# Mutating a minibinder against Coxiella burnetii RnfH

The target was protein RnfH from Coxiella burnetii.

Target sequence: MISIIIAYATPEKQVEIPLTVEESCTLVVAVKRSGILQQFPEINLSQAIVGIHNKRTALDAGLRDGDRIEIYRPLTMDPKQARLLRAKRGKIRRMVRGEAG

Starting binder sequence: SEEEAEDAVFEYYKIYHRVLFDPSPEVLREGIAQLKALLVDVERLIREGGVSADTMRELFLARKNAELRIIEYEDRLAQ

The predicted pose of the binder on its target:
Amino acid sequence: MISIIIAYATPEKQVEIPLTVEESCTLVVAVKRSGILQQFPEINLSQAIVGIHNKRTALDAGLRDGDRIEIYRPLTMDPKQARLLRAKRGKIRRMVRGEAG
Amino acid sequence: SEEEAEDAVFEYYKIYHRVLFDPSPEVLREGIAQLKALLVDVERLIREGGVSADTMRELFLARKNAELRIIEYEDRLAQ
């Protein structure tokens, strides 16, 4: 048996789920067993970026004791989201646009 | 290289995720420094090219998101 952590975060909610699994358990099985997909139905594992420590990792990868599995949403750029962020930082927006480099 | 570009994009995710879990002033300051360093690498990789179209798109997205995160983190530190 090995001890692992499944981690996922959004700006609104951050979750770490500790699990004990068999040594033969794969990343995808551990994620499904954790219940994190029920908490965050928006997670699509086929499109998610997943890593252990500092390394992007395949869904069928094996696990080791002490592994922290991090699930990330793929990068996107919704023009609305970009505009909303800039609008909140209007003073900085002006400074950034005026500076070279 | 393709591998170097993929590593840079992954580095963005790592920095962002850490701040989401711990938005303390120390982590915010570290995140800003790491994102600024990442932008140097991303800008160089974009200039060099030689990667797939999908990877180039990810580099552009990582650059833009890193810039937005730096603005966001600096705002939070100013509060």

Every structure and outcome below was computed, so each verdict reflects a prediction about the interface and not a measurement of binding.

## Candidate 1: Y13V and H17N

Y13V and H17N, both in the binder's first helix, were together predicted to be harmless. Val13 still lay against target Ile49 and Tyr72, but lost the tyrosine's contacts with Pro74 and Leu75, including a hydrogen bond to the Leu75 backbone. Asn17 left target Ala7, kept Tyr72 and hydrogen-bonded to Glu70. New contacts, including binder Val9 against target Leu75, may have compensated. The starting design remained the parent.

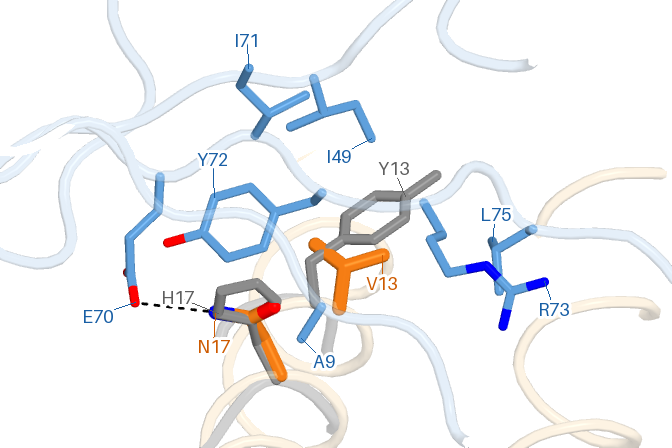
Y13V and H17N, with old side chains in gray, new ones in orange, and target residues including Ile49, Glu70, Tyr72 and Leu75 in blue. In every panel, a dashed line is a polar contact in that particular model; the description keeps to bonds found in a majority of the models.

## Candidate 2: H17F

H17F gave a better predicted binder. His17 had rested on the target's strand residues Ala7, Glu70 and Tyr72; phenylalanine kept these and also reached Tyr8 and Ala9. A larger, nonpolar ring plausibly covered this alanine-lined patch better than the polar imidazole. This candidate became the parent.

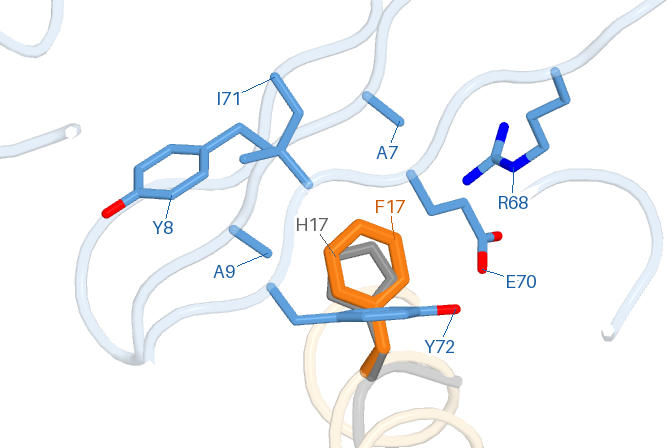
H17F beside target Ala7, Tyr8, Ala9, Glu70 and Tyr72.

## Candidate 3: F17P

F17P was predicted to be harmful. Pro17 touched target Glu70 and Tyr72 but no longer Ala7, Tyr8 or Ala9, and binder Phe10 and Leu20 also lost contacts. Proline is short and lacks the backbone hydrogen that a helix uses, so it may have both uncovered the patch and disturbed the first helix. Phe17 was retained.

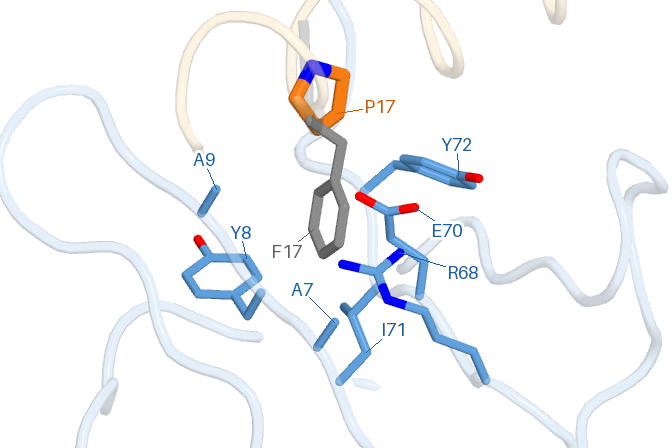
F17P with target Ala7, Tyr8, Ala9, Glu70 and Tyr72.

## Candidate 4: L20V and R69Q

Combining L20V in the first helix with R69Q in the third produced a far poorer predicted binder. Leu20 had spanned target Ala9, Thr10 and Pro11, whereas Val20 reached only Thr10, and neighboring binder Phe21 came away from target Ala7, Tyr8 and Val15. Gln69 lost just a faint contact with target Gln81. The shorter valine seemed the likelier cause, though neither mutation was tested alone. Both were discarded.

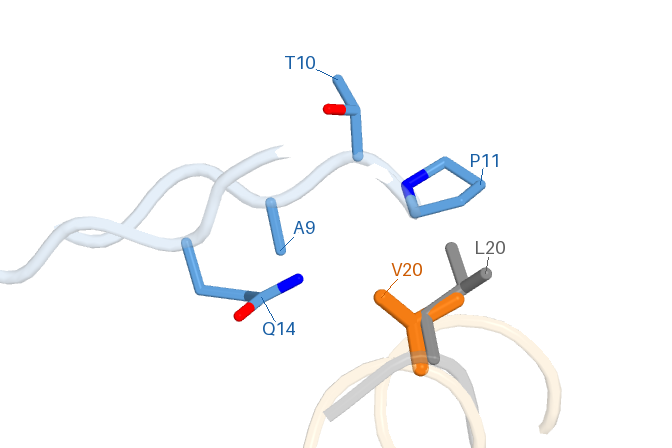
L20V near target Ala9, Thr10, Pro11 and Gln14, with the old binder superimposed on the new pose.

## Candidate 5: V51I

V51I was predicted to be neutral. Neither side chain at this binder loop position made lasting contact with the target, so the added carbon had no evident role at the interface. Contacts around binder Glu67 and Leu68 rearranged without net benefit, and the parent was unchanged.

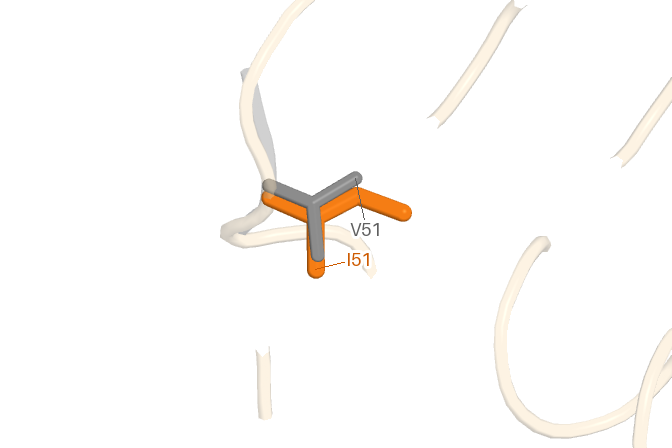
V51I, with the old binder superimposed on the new pose and no target residue near enough to draw.

## Candidate 6: Y12I and R69H

Y12I with R69H made a poorer predicted binder. In the first helix, Tyr12 had leaned on target Leu75, while Arg69 had grazed target Gln81; neither replacement held a contact. The binder also shifted on the target, and its Lys64 lost target Met77. Reduced coverage of the Leu75 loop was a plausible cause, but the mutations' effects could not be separated. Neither was kept.

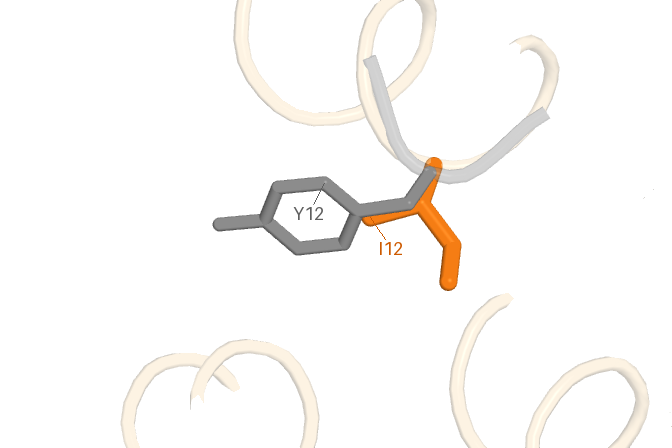
Y12I, with the old binder overlaid on the new pose and no target residue within drawing distance.

## Candidate 7: Y16E

Y16E, in the first helix, was predicted to be helpful. Tyr16 had only brushed target Pro11, whereas the glutamate formed a salt bridge with target Arg73. Exchanging an underused ring for a complementary charge apparently outweighed the costs: binder Tyr13 lost its hydrogen bond, Phe17 lost target Ala9, and binder Arg69 now sat near the similarly charged Arg73. The mutation was carried forward.

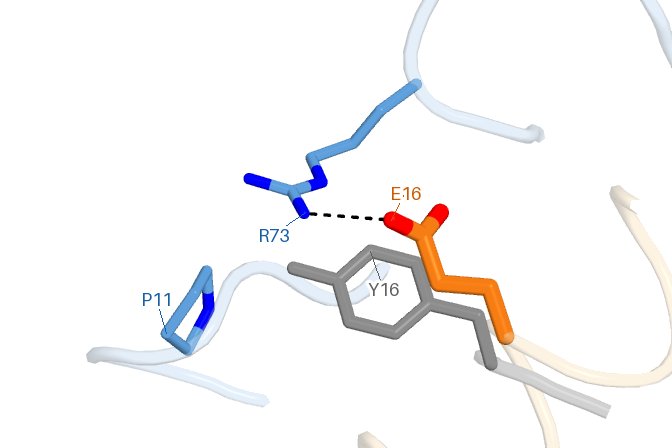
Y16E beside target Pro11 and Arg73.

## Candidate 8: E58Q

E58Q left predicted binding essentially unchanged. Glu58, in the third helix, had made only glancing contact with target Arg56 and Leu75, and Gln58 merely skimmed Leu75. The acid had formed no salt bridge with Arg56, which may explain why its charge was dispensable. The parent kept Glu58.

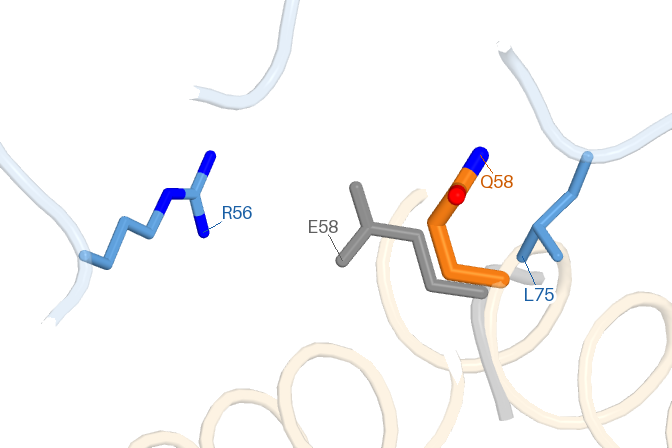
E58Q near target Arg56 and Leu75.

## Candidate 9: Y13L

Y13L was predicted to be harmless. Leucine retained target Ile49 and Tyr72 but gave up Pro74 and Leu75. As in the Val13 candidate, binder Val9 picked up target Leu75 and binder Asp7 paired with target Arg56. A smaller hydrophobic residue thus seemed sufficient when neighbors took up the slack. With no gain, Tyr13 stayed.

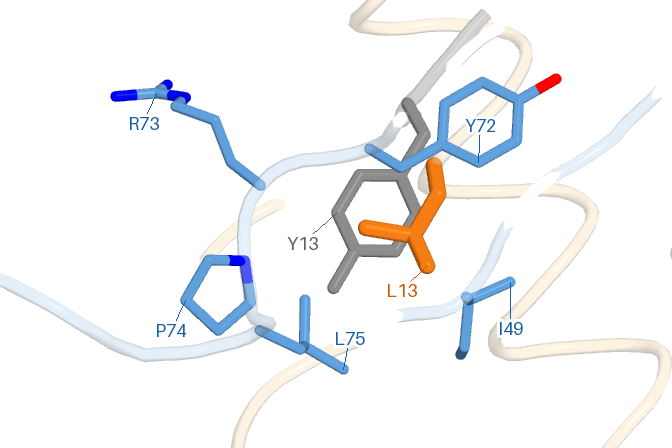
Y13L among target Ile49, Tyr72, Pro74 and Leu75.

## Candidate 10: Y13Q

Y13Q yielded a poorer predicted binder. Like leucine, glutamine contacted target Ile49 and Tyr72 while binder Val9 covered Leu75, and it added a hydrogen bond to the target's Arg73 backbone. Binder Asn65, however, lost target Leu75. The contrast with leucine suggested that placing a polar amide on this hydrophobic surface cost more than the hydrogen bond repaid. The mutation was dropped.

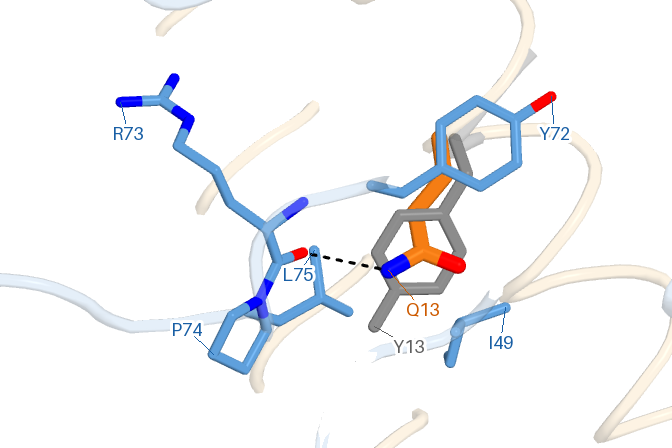
Y13Q with target Ile49, Tyr72, Arg73 and Leu75.

## Candidate 11: Y13W and F17M

Together, Y13W and F17M gave what was probably a poorer predicted binder. Trp13 kept target Ile49, Tyr72 and Leu75, lost Pro74 and hydrogen-bonded to the Arg73 backbone. Met17 lacked phenylalanine's contacts with target Ala7 and Tyr8, and the salt bridge from binder Glu16 to target Arg73 disappeared. New salt bridges to target Lys55 did not appear to cover these losses. The parent stood.

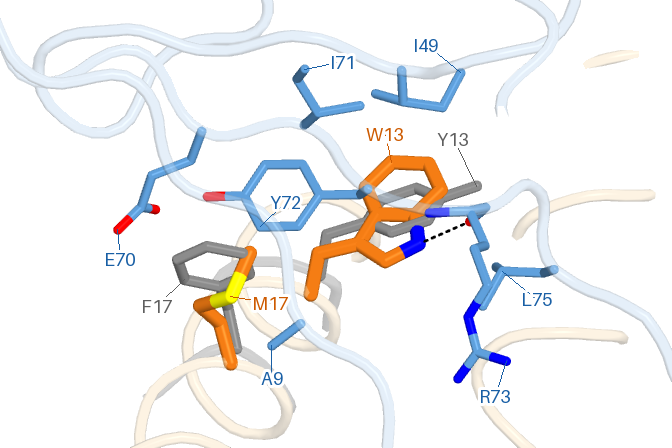
Y13W and F17M near target Ile49, Glu70, Tyr72, Arg73 and Leu75.

## Candidate 12: F17M

F17M alone was predicted to be harmless. Methionine matched the parent's contacts with target Ala7, Tyr8, Glu70 and Tyr72, suggesting that the site needed nonpolar reach more than an aromatic ring. Any penalty in the previous candidate therefore more likely came from Trp13 or from the combination. Phe17 remained in the parent.

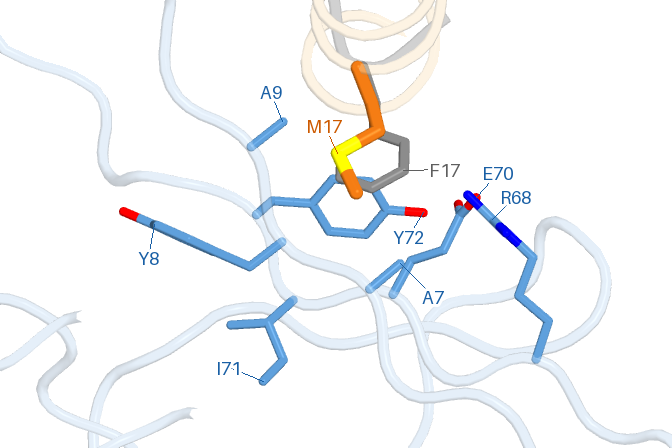
F17M against target Ala7, Tyr8, Glu70 and Tyr72.

## Candidate 13: E67L and L68Q

The third-helix pair E67L and L68Q made little difference to predicted binding. Glu67 had touched target Leu85 and Ile92 and formed a salt bridge with Arg89, all of which leucine lost. Gln68 replaced a packing contact with target Gln81 by a hydrogen bond. Either this part of the target mattered little, or gains such as the restored hydrogen bond of binder Tyr13 balanced the losses. Neither mutation was adopted.

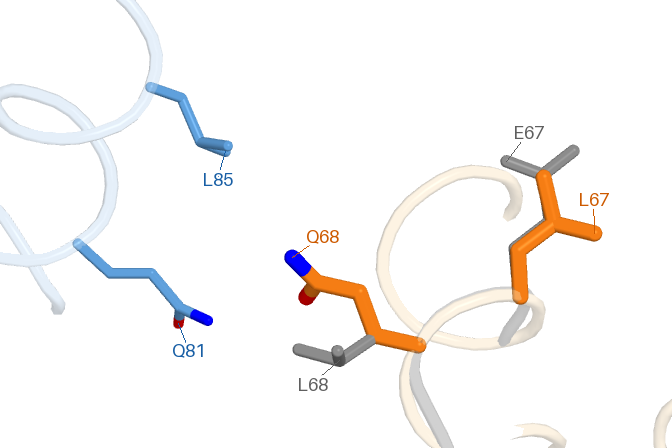
E67L and L68Q near target Gln81 and Leu85, with the old binder overlaid on the new pose.

## Candidate 14: F21M and I32T

F21M with I32T was predicted to be slightly helpful. Met21, in the first helix, kept target Ala9, Gln14 and Glu16 but shed Ala7, Tyr8 and Val15. Position 32, in the second helix, had no persistent target contact before or after. Binder Glu67 gained a salt bridge with target Arg93, yet the contacts did not clearly explain the improvement or assign it to either mutation. Both entered the parent.

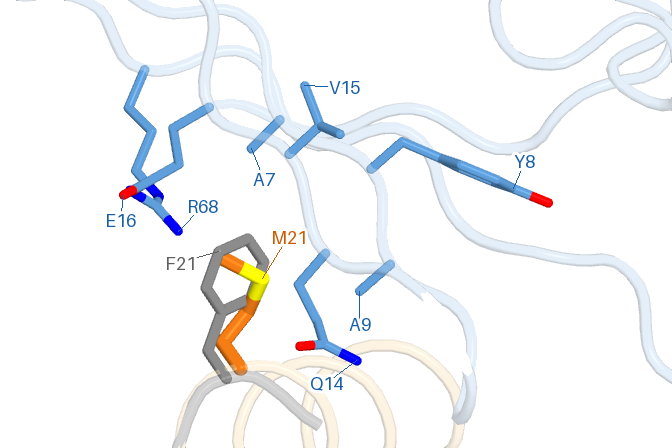
F21M beside target Ala7, Tyr8, Ala9, Gln14, Val15 and Glu16.

## Candidate 15: K14H

K14H, in the first helix, was neutral in the prediction. Lys14 had lain against target Asn54 and hydrogen-bonded to its backbone. Histidine also touched and hydrogen-bonded to Asn54, so either polar side chain seemed able to serve this loop. Lys14 was retained.

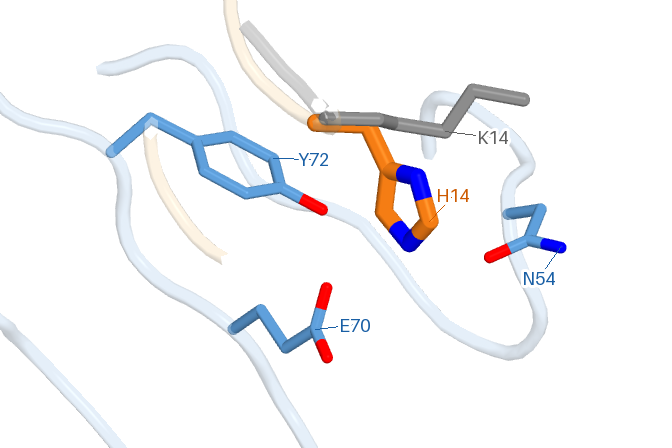
K14H with target Asn54, Glu70 and Tyr72.

## Candidate 16: F10V

F10V was predicted to be harmful. From the first helix, Phe10 had bridged the target's strand residues Ile49 and Tyr72 and its loop residues Asn54, Lys55 and Arg56. Valine reached only Lys55 and Arg56. Binder Glu3 and Asp7 gained salt bridges with target Lys55, but these apparently could not replace the ring's broad coverage. Phe10 stayed.

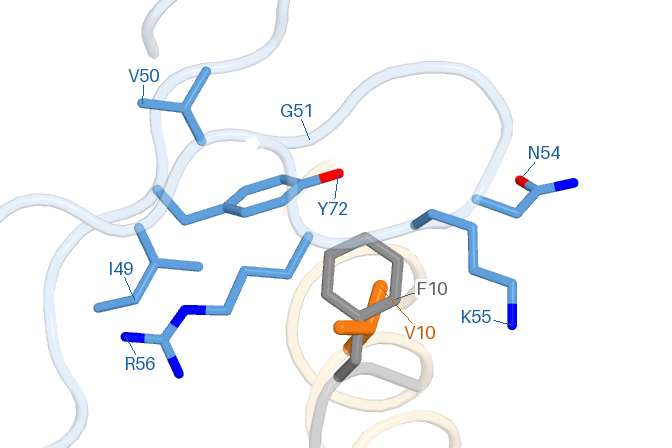
F10V among target Ile49, Asn54, Lys55, Arg56 and Tyr72.

## Candidate 17: E16D

E16D produced a slightly better predicted binder. Aspartate preserved the salt bridge with target Arg73, and no change in contacts accounted for the gain. The shorter side chain may have sacrificed less flexibility in forming the pair, though this was conjecture. This candidate became the parent.

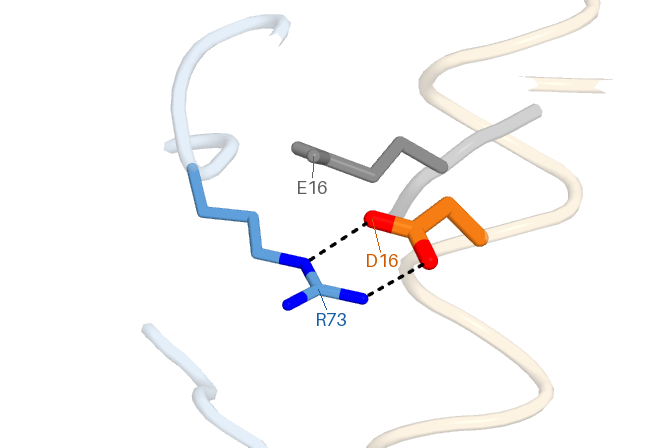
E16D beside target Arg73.

## Candidate 18: Y13Q

Y13Q, repeated on the updated parent, was predicted to be harmful. Gln13 lost target Pro74, kept Ile49, Tyr72 and this time Leu75, and again hydrogen-bonded to the Arg73 backbone. Binder Asn65 lost both target Leu75 and its hydrogen bond to the Thr76 backbone. The repeat supported the inference that a polar amide suited this site poorly, and Tyr13 was kept.

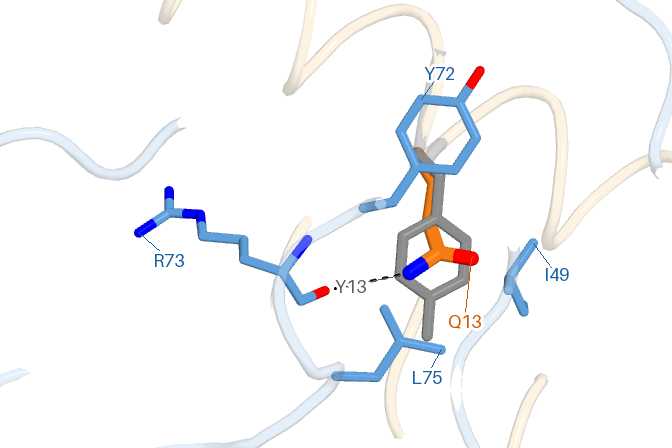
Y13Q near target Ile49, Tyr72, Arg73 and Leu75, with the old binder superimposed on the new pose.

## Final design

Candidate 17 was the best overall and a far better predicted binder than the starting design, with a confidently modelled interface. It carried Y16D (by way of glutamate), H17F, F21M and I32T.

Final binder sequence: SEEEAEDAVFEYYKIDFRVLMDPSPEVLREGTAQLKALLVDVERLIREGGVSADTMRELFLARKNAELRIIEYEDRLAQ

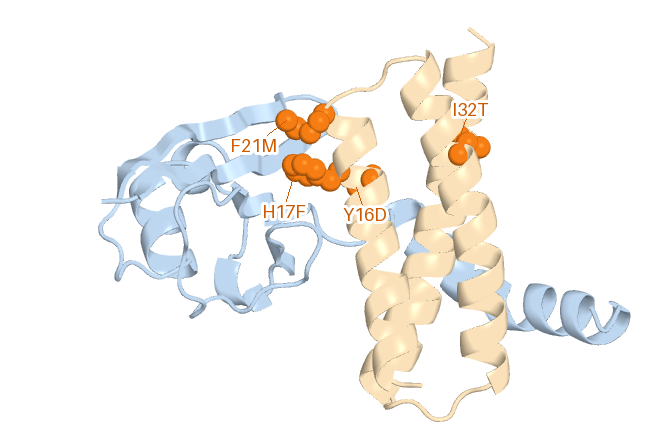
The whole final complex, with the target in pale blue, the binder in pale orange and side chains that differ from the start as orange spheres.

## What the predictions favored

The binder's first helix carried most of the interface, while Leu61, Lys64 and Asn65 of its third helix met the target loop from Leu75 to Met77.

The predictions favored phenylalanine over valine at binder position 10, spanning target Ile49, Tyr72 and the Asn54 loop. Position 13 suited tyrosine or leucine against target Ile49 and Tyr72, and position 17 suited phenylalanine or methionine, both nonpolar and long enough to reach target Ala7 and Tyr8. Position 16 did best with an acid facing target Arg73, aspartate slightly ahead of glutamate. Position 14 accepted lysine or histidine as a hydrogen-bonding partner for target Asn54. On the weaker evidence of paired mutations, binder Tyr12 and Leu20 looked worth keeping, and methionine served at 21.

The changes to avoid in the binder were proline at 17, glutamine at 13, valine at 10, and probably tryptophan at 13 and valine at 20. Added hydrogen bonds and peripheral salt bridges did not reliably make up for lost hydrophobic coverage of the target's strands.